Designing an antibody Fv against a Bacillales ABC-transporter ATPase domain, one candidate at a time

The chemical problem here is a mixed surface. The target is an ATP-binding cassette domain-containing protein from Bacillales, possibly only one domain of it, and the site is largely helical. Greasy side chains sit there among glutamines, an asparagine and positively charged arginines and a lysine. A binder has to cover the grease without stranding the polar and charged groups around it. Domains of this family typically use ATP to power transport across membranes.

Nothing here was tested at the bench: the structures and the effects on binding are all computer predictions.

Target sequence: HKTIEDNVAFGLKMQKVGKKKRLNAARSMLDHVGLSGFGRRFPEELSGGQQQRVALARALVANPRVLLMDEPFSALDKKKKKQR

Starting binder, heavy-chain and light-chain variable domains: VH: QVQLVQSGAEVKKPGASVKVSCKASGYTFDKYFISWVRQAPGQGIEWMGWILIDLGIKNYAQKVQGRVTMTTDRSTSTAYMDLRSLRSDDTAVYYCARLELDTKTSGPLDFKDMVWGQGTTVTVSS VL: DVVMTQSPLSLPVTLGQPASISCRSSQSLLHSNGNSYLNWFQQRPGQSPRRLIYKASNRDSGVPDRFSGSGSGTDFTLKISRVEAEDVGFYYCMQNLGLSFTFGGGTKVEIK

The two are predicted to dock like this:
Amino acid sequence: HKTIEDNVAFGLKMQKVGKKKRLNAARSMLDHVGLSGFGRRFPEELSGGQQQRVALARALVANPRVLLMDEPFSALDKKKKKQR
Amino acid sequence: QVQLVQSGAEVKKPGASVKVSCKASGYTFDKYFISWVRQAPGQGIEWMGWILIDLGIKNYAQKVQGRVTMTTDRSTSTAYMDLRSLRSDDTAVYYCARLELDTKTSGPLDFKDMVWGQGTTVTVSS
Amino acid sequence: DVVMTQSPLSLPVTLGQPASISCRSSQSLLHSNGNSYLNWFQQRPGQSPRRLIYKASNRDSGVPDRFSGSGSGTDFTLKISRVEAEDVGFYYCMQNLGLSFTFGGGTKVEIK
Repeated sequence: HKTIEDNVAFGLKMQKVGKKKRLNAARSMLDHVGLSGFGRRFPEELSGGQQQRVALARALVANPRVLLMDEPFSALDKKKKKQR
Repeated sequence: QVQLVQSGAEVKKPGASVKVSCKASGYTFDKYFISWVRQAPGQGIEWMGWILIDLGIKNYAQKVQGRVTMTTDRSTSTAYMDLRSLRSDDTAVYYCARLELDTKTSGPLDFKDMVWGQGTTVTVSS
Repeated sequence: DVVMTQSPLSLPVTLGQPASISCRSSQSLLHSNGNSYLNWFQQRPGQSPRRLIYKASNRDSGVPDRFSGSGSGTDFTLKISRVEAEDVGFYYCMQNLGLSFTFGGGTKVEIK
């Protein structure tokens, strides 16, 4: 039984990517597909739609460049967050 | 029960744009991929891109990158493919397909089911 | 991009006889899970494409068992054990190992 983040990172594990690095990549990809904070859950805890997002994250983790949102318009609309 | 019904044939001049619609029924629209392909007369099939409807995540074929936009309207369960700056070699039948991802595999985008629209003929001529 | 090359381009066949179509990819389609991500599509005249085979050798739902796929890695074959009249049309291989799909150029099957 693998957690979702282990499932997403499996291909990187087979490529011998270190544990910290591959799990960080998996968590980042889970954030990108709208599953922030789900990394420690098991696949059986997810709806069918959430399982599809996990499968997408697993497919994309090695190639994040093909994951296209409307990034140019997002960049034009962003306001710099002020610290302080 | 599951159907994809596409918009009707279009005749366009070079430099114009075309927007083909693909209306879905018989399933929950938001949870699937829509892929678009085209086929020029007497030629093979060319993949144009896909969109994951739920998140708006898209991937376009490099050959049409910059001229194509794939969108959805969830209120009407309709996907759209907008192709701009039309050329005569864009003359083709355009198909949409619903792709259902197999979530029980450890592989890439493994699709366990595909449903096709009927096709939309787009003719670009002077 | 992964290039998919089909042969032959045209395949005249006699009804009831076998037919065989080859597809070669420029890169291995074999995934670490042991599957090769190669599909075969049929397109009858005037119709939408229909998937016949996925992951090299699995028949899709409703596909007659006279269709079979074989091969792994870079070399794949679609076989029709006994060609029927409704098998006329074009056949395409397609790879989905990556996130950008590519099709072969197609093979026209026709009755001579």

Numbering runs sequentially along each chain as shown, so it won't match the usual antibody schemes. The starting design has no reliably predicted placement on the target, so the early candidates come with little contact information. Each candidate is built on the best design so far and compared with it.

The first candidate puts leucine in place of heavy-chain Tyr32, in the first heavy-chain loop (CDR H1). No dependable contact is known for the tyrosine. The mutation is predicted to be tolerated, with no real change, and the starting design is kept. Leu32 has no trustworthy placement either, so the contacts can't say why losing the aromatic ring and its hydroxyl makes so little difference.

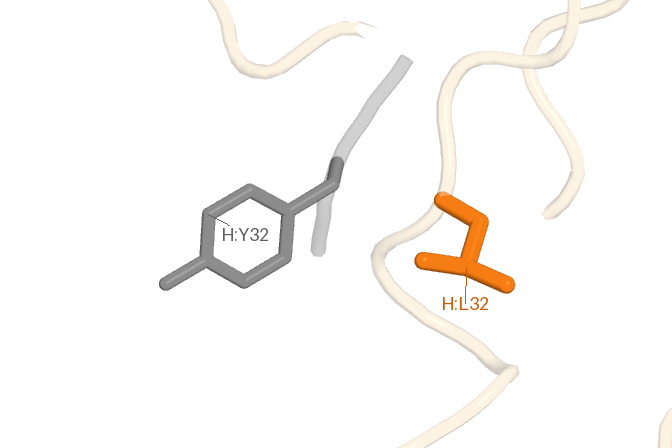
Close-up of leucine in place of heavy-chain Tyr32, with the old side chain in gray, the new one in orange and no target residue (these would be blue) close enough to be drawn. Throughout, dashed lines are the polar contacts of just the one model drawn; only those that persist from model to model count as bonds in the text.

Next comes valine in place of heavy-chain Leu55, in the second heavy-chain loop (CDR H2). Again, the old residue has no reliable contacts. The predicted effect is neutral, and the starting design stays in place. Valine is also without a dependable pose. It is smaller than leucine but just as greasy, which may be why the swap looks harmless.

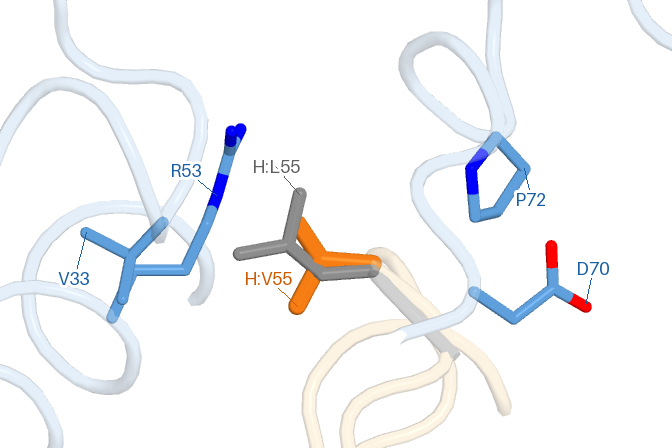
Close-up of valine in place of heavy-chain Leu55, the old binder laid onto the new pose, with target Val33, Arg53, Asp70 and Pro72 drawn.

The third candidate has glycine in place of heavy-chain Ser106, in the long third heavy-chain loop (CDR H3). The serine's surroundings are not reliably modelled. This mutation is predicted to be harmless, scoring about level, and it isn't carried forward. Gly106 has no settled contacts. One inference is that the small serine side chain was contributing little.

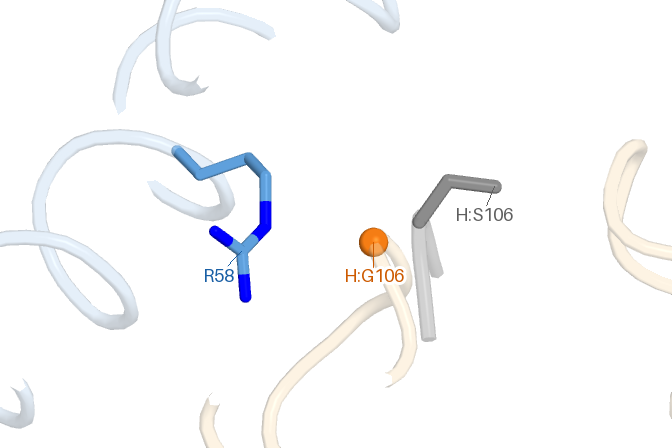
Close-up of glycine in place of heavy-chain Ser106, with target Arg58 drawn.

The next candidate combines three heavy-chain mutations: aspartate in place of Tyr32 (CDR H1), proline in place of Ile57 (CDR H2) and isoleucine in place of Leu109 (CDR H3). None of the old residues has a dependable contact. The combination is predicted to be damaging, so the starting design remains the best. The new residues have no reliable placement, and nothing here separates the three effects.

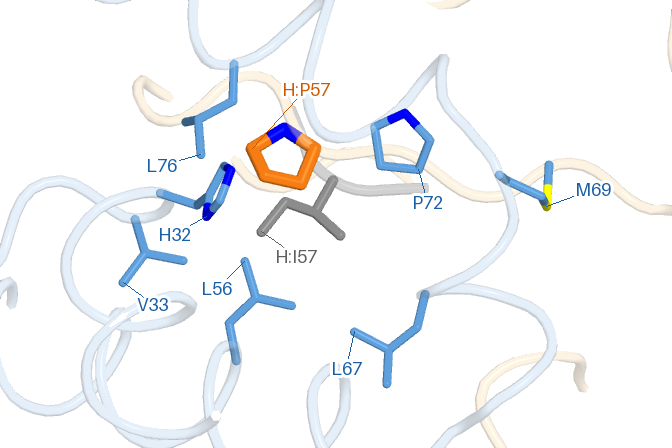
Close-up of proline in place of heavy-chain Ile57, with target His32, Val33, Leu56, Leu67, Met69, Pro72 and Leu76 drawn.

Isoleucine in place of heavy-chain Leu109 is then tried alone. The leucine's contacts are still unresolved. On its own, the mutation scores below the best design so far and is dropped. It is therefore enough by itself to cause a loss, though the other two mutations in the previous candidate may have added to it. Both side chains are greasy and similar in size, so the difference may lie in shape; no reliable contacts are available to check that.

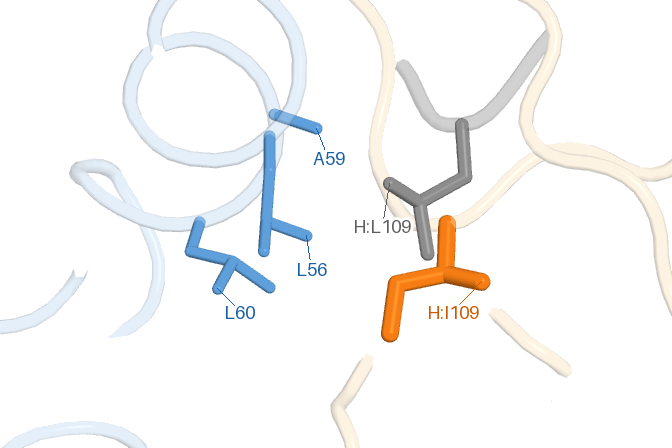
Close-up of isoleucine in place of heavy-chain Leu109, with target Leu56, Ala59 and Leu60 drawn.

Another triple follows: arginine in place of heavy-chain Asn59 (CDR H2), arginine in place of heavy-chain Gly107 (CDR H3) and glutamate in place of light-chain Leu99 (CDR L3). The old residues have no settled contacts. The predicted effect is negative, and the starting design is kept. No new contacts can be trusted. Adding positive charge opposite a surface that already carries arginines may be unhelpful, but the blame can't be divided among the three.

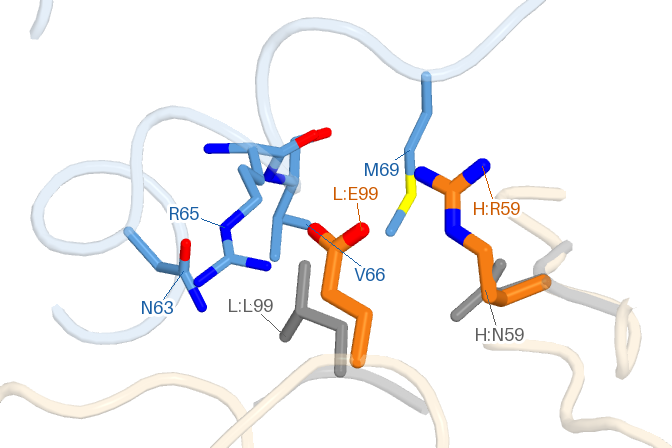
Close-up of glutamate in place of light-chain Leu99 and arginine in place of heavy-chain Asn59, the old binder laid onto the new pose, with target Asn63, Arg65, Val66 and Met69 drawn.

Position 106 of the heavy chain comes up again, now with leucine in place of Ser106. As before, the serine has no dependable contacts. This one is predicted to be advantageous and becomes the best design so far. Leu106 is now modelled against target Phe10. A greasy side chain meeting an aromatic one is a plausible source of the gain, and it fits with glycine, which has no side chain to offer, making no difference here.

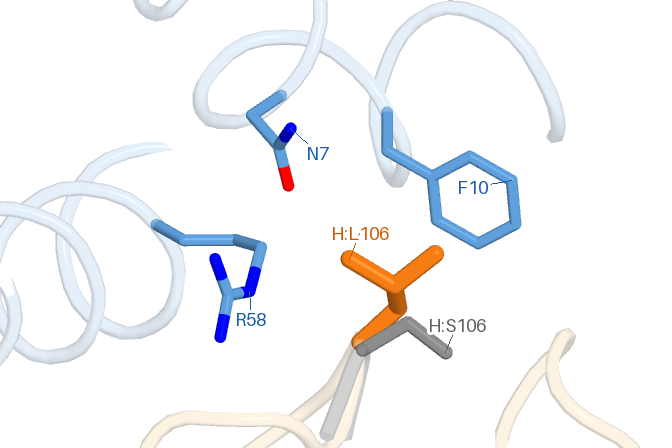
Close-up of leucine in place of heavy-chain Ser106, with target Asn7, Phe10 and Arg58 drawn.

With a pose to work from, the next candidate carries asparagine in place of heavy-chain Lys58, arginine in place of heavy-chain Leu101 and phenylalanine in place of light-chain Leu99. Lys58 has no lasting contact, Leu101 only grazes target Gln52 and Ala55, and light-chain Leu99 lies against target Leu60 and Asn63. The modelled interface deteriorates, and the Leu106 design stands. The new residues have no reliable placement. Replacing a greasy residue with a charged one at position 101 may contribute, but the mutations were not separated.

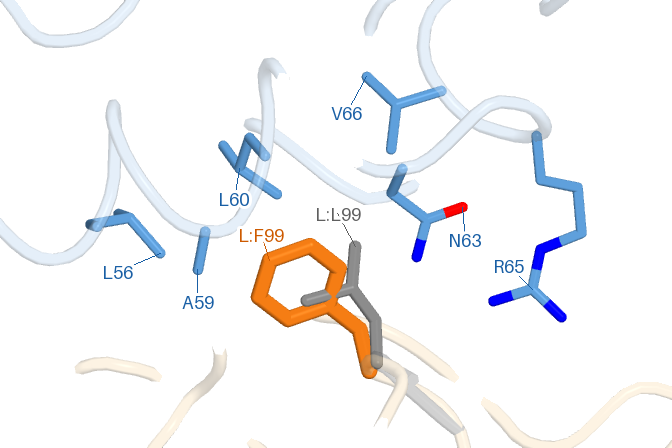
Close-up of phenylalanine in place of light-chain Leu99, the variant laid onto the earlier design's pose, with target Leu56, Ala59, Leu60, Asn63, Arg65 and Val66 drawn.

A single mutation follows, aspartate in place of heavy-chain Thr105. The threonine's backbone hydrogen-bonds to target Arg58. The candidate is predicted to be harmful and is not kept. The pose is no longer dependable. An acid near an arginine might sound attractive, and the original bond doesn't involve the threonine side chain, so the contacts leave this loss unexplained.

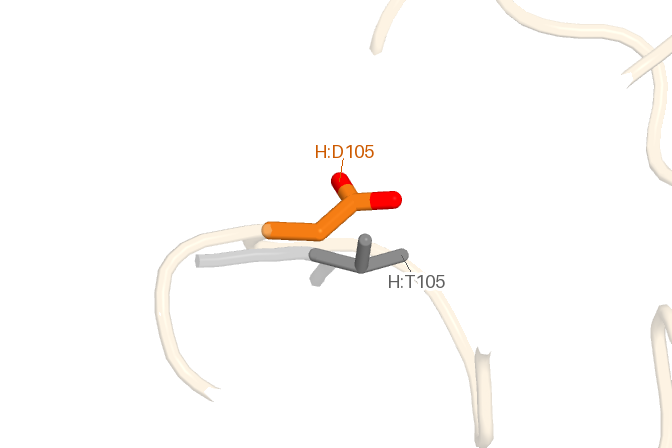
Close-up of aspartate in place of heavy-chain Thr105, with no target residue close enough to be drawn.

The same aspartate returns with leucine in place of heavy-chain Lys31 and tryptophan in place of light-chain Leu99. Lys31 makes a backbone hydrogen bond to target Gln52, Thr105 makes its backbone bond to target Arg58, and light-chain Leu99 covers target Leu60 and Asn63. This candidate also scores below the best design so far, which is unchanged. None of the replacements is reliably placed. The aspartate is already predicted to hurt alone, so the other two can't be judged here.

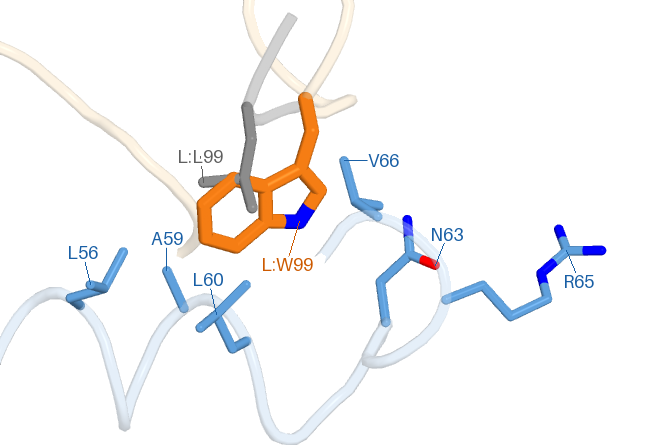
Close-up of tryptophan in place of light-chain Leu99, with target Leu56, Ala59, Leu60, Asn63, Arg65 and Val66 drawn.

Now three heavy-chain mutations: alanine in place of Lys58, arginine in place of Leu101 and alanine in place of Leu106. Lys58 touches nothing consistently, Leu101 brushes target Gln52 and Ala55, and Leu106 rests on target Phe10. The predicted effect is negative, and the best design so far is retained. Confidence in the pose disappears. Trimming Leu106 to alanine leaves less greasy surface for Phe10, a likely part of the loss, though arginine at 101 could be another.

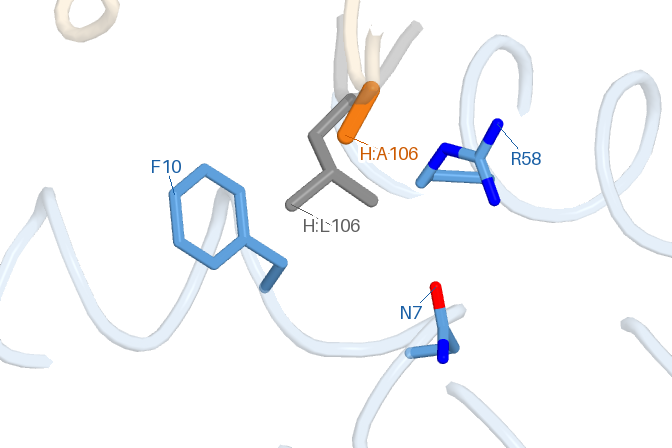
Close-up of alanine in place of heavy-chain Leu106, the variant laid onto the earlier design's pose, with target Asn7, Phe10 and Arg58 drawn.

The next candidate has phenylalanine in place of heavy-chain Leu52, in CDR H2. The leucine makes only light contact with target Gln52 and Leu56. Here the modelled interface improves, and this becomes the best design so far. Heavy-chain Phe52 lies against target Gln52, Arg53 and Leu56. The pose also shifts: heavy-chain Phe33 reaches target Leu56, Leu106 reaches target Lys2, and the backbone of Leu101 bonds to target Gln52, while Lys31 loses its backbone bond to that glutamine. A larger, aromatic side chain probably covers this mixed patch better.

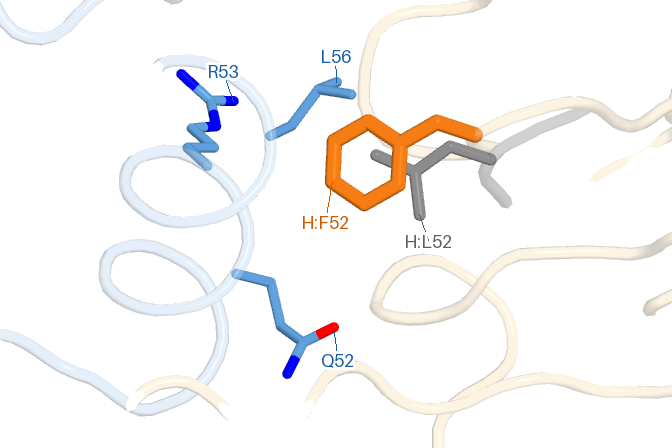
Close-up of phenylalanine in place of heavy-chain Leu52, with target Gln52, Arg53 and Leu56 drawn.

Then come tryptophan in place of heavy-chain Leu55, glutamate in place of heavy-chain Leu106 and glutamine in place of light-chain Leu99. Leu55 packs against target Val33 and Arg53; Leu106 against Lys2, Asn7, Phe10 and Arg58; light-chain Leu99 against Ala59, Leu60, Asn63 and Val66. Together they are predicted to be damaging, and the Phe52 design stays. Trp55 actually gains neighbors, including Met69 and Asp77, and its side chain hydrogen-bonds to the backbone of target His32. Glu106 keeps only Phe10, while Gln99 holds Leu60, meets Arg65 and bonds to the backbone of Asn63. The pose moves as well. Putting a charge where leucine covered Phe10 is a reasonable suspect, not a proven one.

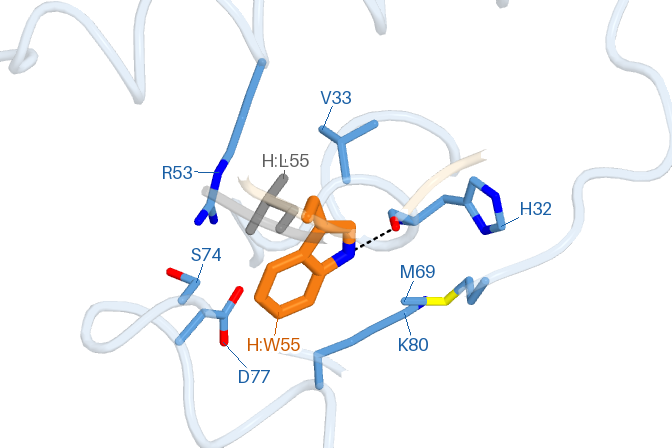
Close-up of tryptophan in place of heavy-chain Leu55, with target His32, Val33, Arg53, Met69, Ser74, Asp77 and Lys80 drawn.

Glutamate in place of heavy-chain Leu106 appears again, with asparagine in place of heavy-chain Leu101 and aspartate in place of light-chain Ser32 (CDR L1). Leu101 packs on target Ala55 besides its backbone bond to Gln52, Leu106 has the same four neighbors as before, and Ser32 sits against target Met14. This candidate scores below the best design so far and is set aside. Asn101 keeps the backbone bond but loses Ala55, Glu106 just reaches Arg58, and Asp32 hardly meets Met14. In the shifted pose, heavy-chain Leu109 gains Leu56. The common thread is polar or charged groups replacing contact with greasy ones, though the shares are unknown.

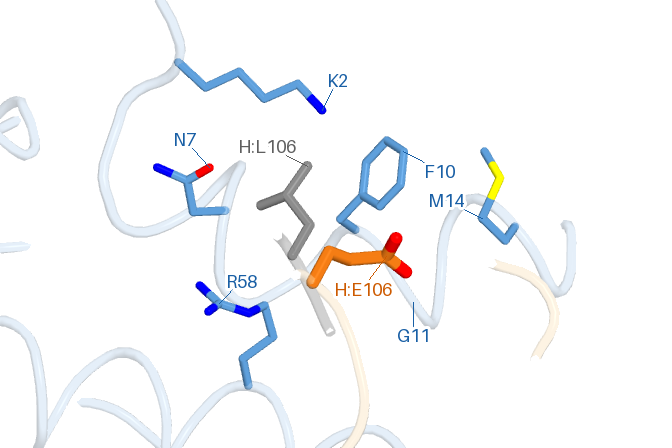
Close-up of glutamate in place of heavy-chain Leu106, with target Lys2, Asn7, Phe10, Gly11, Met14 and Arg58 drawn.

The following candidate returns leucine in place of heavy-chain Phe52, and adds threonine in place of light-chain Ser32 and tryptophan in place of light-chain Leu99. Phe52 covers target Gln52, Arg53 and Leu56, Ser32 touches Met14, and Leu99 packs on Ala59, Leu60, Asn63 and Val66. The predicted effect is strongly negative, a large drop, and Phe52 is retained. The three new residues have no dependable placement. Losing the aromatic ring at 52 fits the earlier gain from adding it, but the size of the drop can't be assigned to it alone.

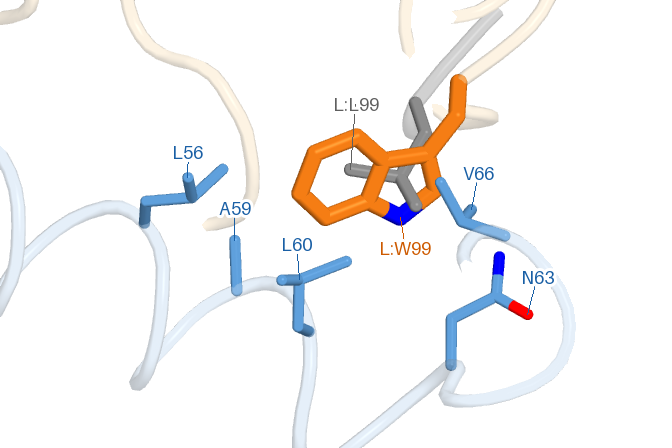
Close-up of tryptophan in place of light-chain Leu99, with target Leu56, Ala59, Leu60, Asn63 and Val66 drawn.

Another candidate brings asparagine in place of heavy-chain Lys31, glycine in place of heavy-chain Tyr32 and isoleucine in place of light-chain Leu99. Lys31 packs on target Gly49, Tyr32 has no lasting contact, and light-chain Leu99 has the neighbors just described. The set is predicted to be highly advantageous, scoring far above the previous best and replacing it. Asn31 now packs on target Gln52, Gly32 lightly touches the same glutamine, and Ile99 keeps Ala59, Leu60 and Asn63 but not Val66. A polar asparagine beside a glutamine and a greasy residue kept at light-chain 99 both make sense, yet the credit belongs to the set.

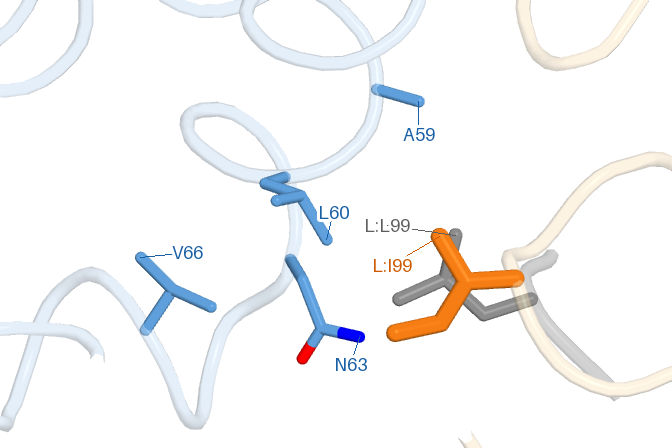
Close-up of isoleucine in place of light-chain Leu99, with target Ala59, Leu60, Asn63 and Val66 drawn.

That last candidate is the overall best, predicted to be far better than the start, with moderate confidence in its modelled interface. It combines heavy-chain Leu106, Phe52, Asn31 and Gly32 with light-chain Ile99.

Final binder, heavy-chain and light-chain variable domains: VH: QVQLVQSGAEVKKPGASVKVSCKASGYTFDNGFISWVRQAPGQGIEWMGWIFIDLGIKNYAQKVQGRVTMTTDRSTSTAYMDLRSLRSDDTAVYYCARLELDTKTLGPLDFKDMVWGQGTTVTVSS VL: DVVMTQSPLSLPVTLGQPASISCRSSQSLLHSNGNSYLNWFQQRPGQSPRRLIYKASNRDSGVPDRFSGSGSGTDFTLKISRVEAEDVGFYYCMQNLGISFTFGGGTKVEIK

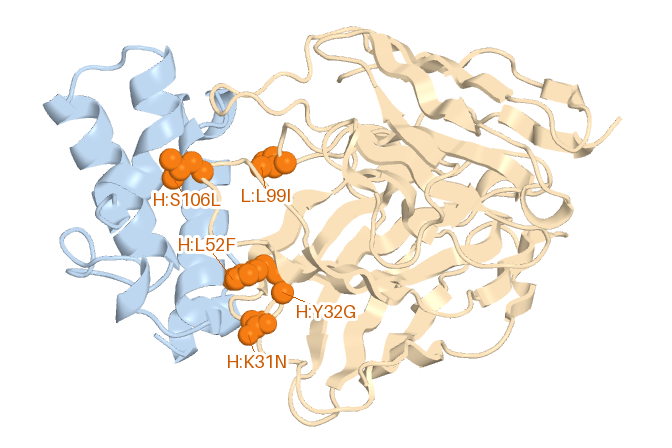
The whole final complex, with the target in pale blue, the binder in pale orange and the side chains that differ from the start as orange spheres.

So what does this target want from a binder? The predictions favor a large greasy side chain at heavy-chain 106, facing Phe10, and an aromatic one at heavy-chain 52, over Gln52, Arg53 and Leu56; both gains come from single mutations. Light-chain 99 seems to want a mid-sized aliphatic residue against Ala59 and Leu60. Glutamate, glutamine, phenylalanine and tryptophan all appear there in losing candidates, but always in company. Heavy-chain Phe33, Leu55 and Leu101 add further greasy contact, with valine at 55 looking harmless in the starting design. Polar partners matter too: heavy-chain Asp54 forms a modelled salt bridge with Arg53, Thr103 hydrogen-bonds to Gln51, and the backbones of Thr105 and Gly107 bond to Arg58.

As for what to avoid, isoleucine at heavy-chain 109 and aspartate at heavy-chain 105 are each predicted to hurt alone. Charge at heavy-chain 101 or 106 is best treated with suspicion, since it appears only in losing combinations. Heavy-chain 32 looks forgiving: leucine is tolerated there, and glycine is part of the best design.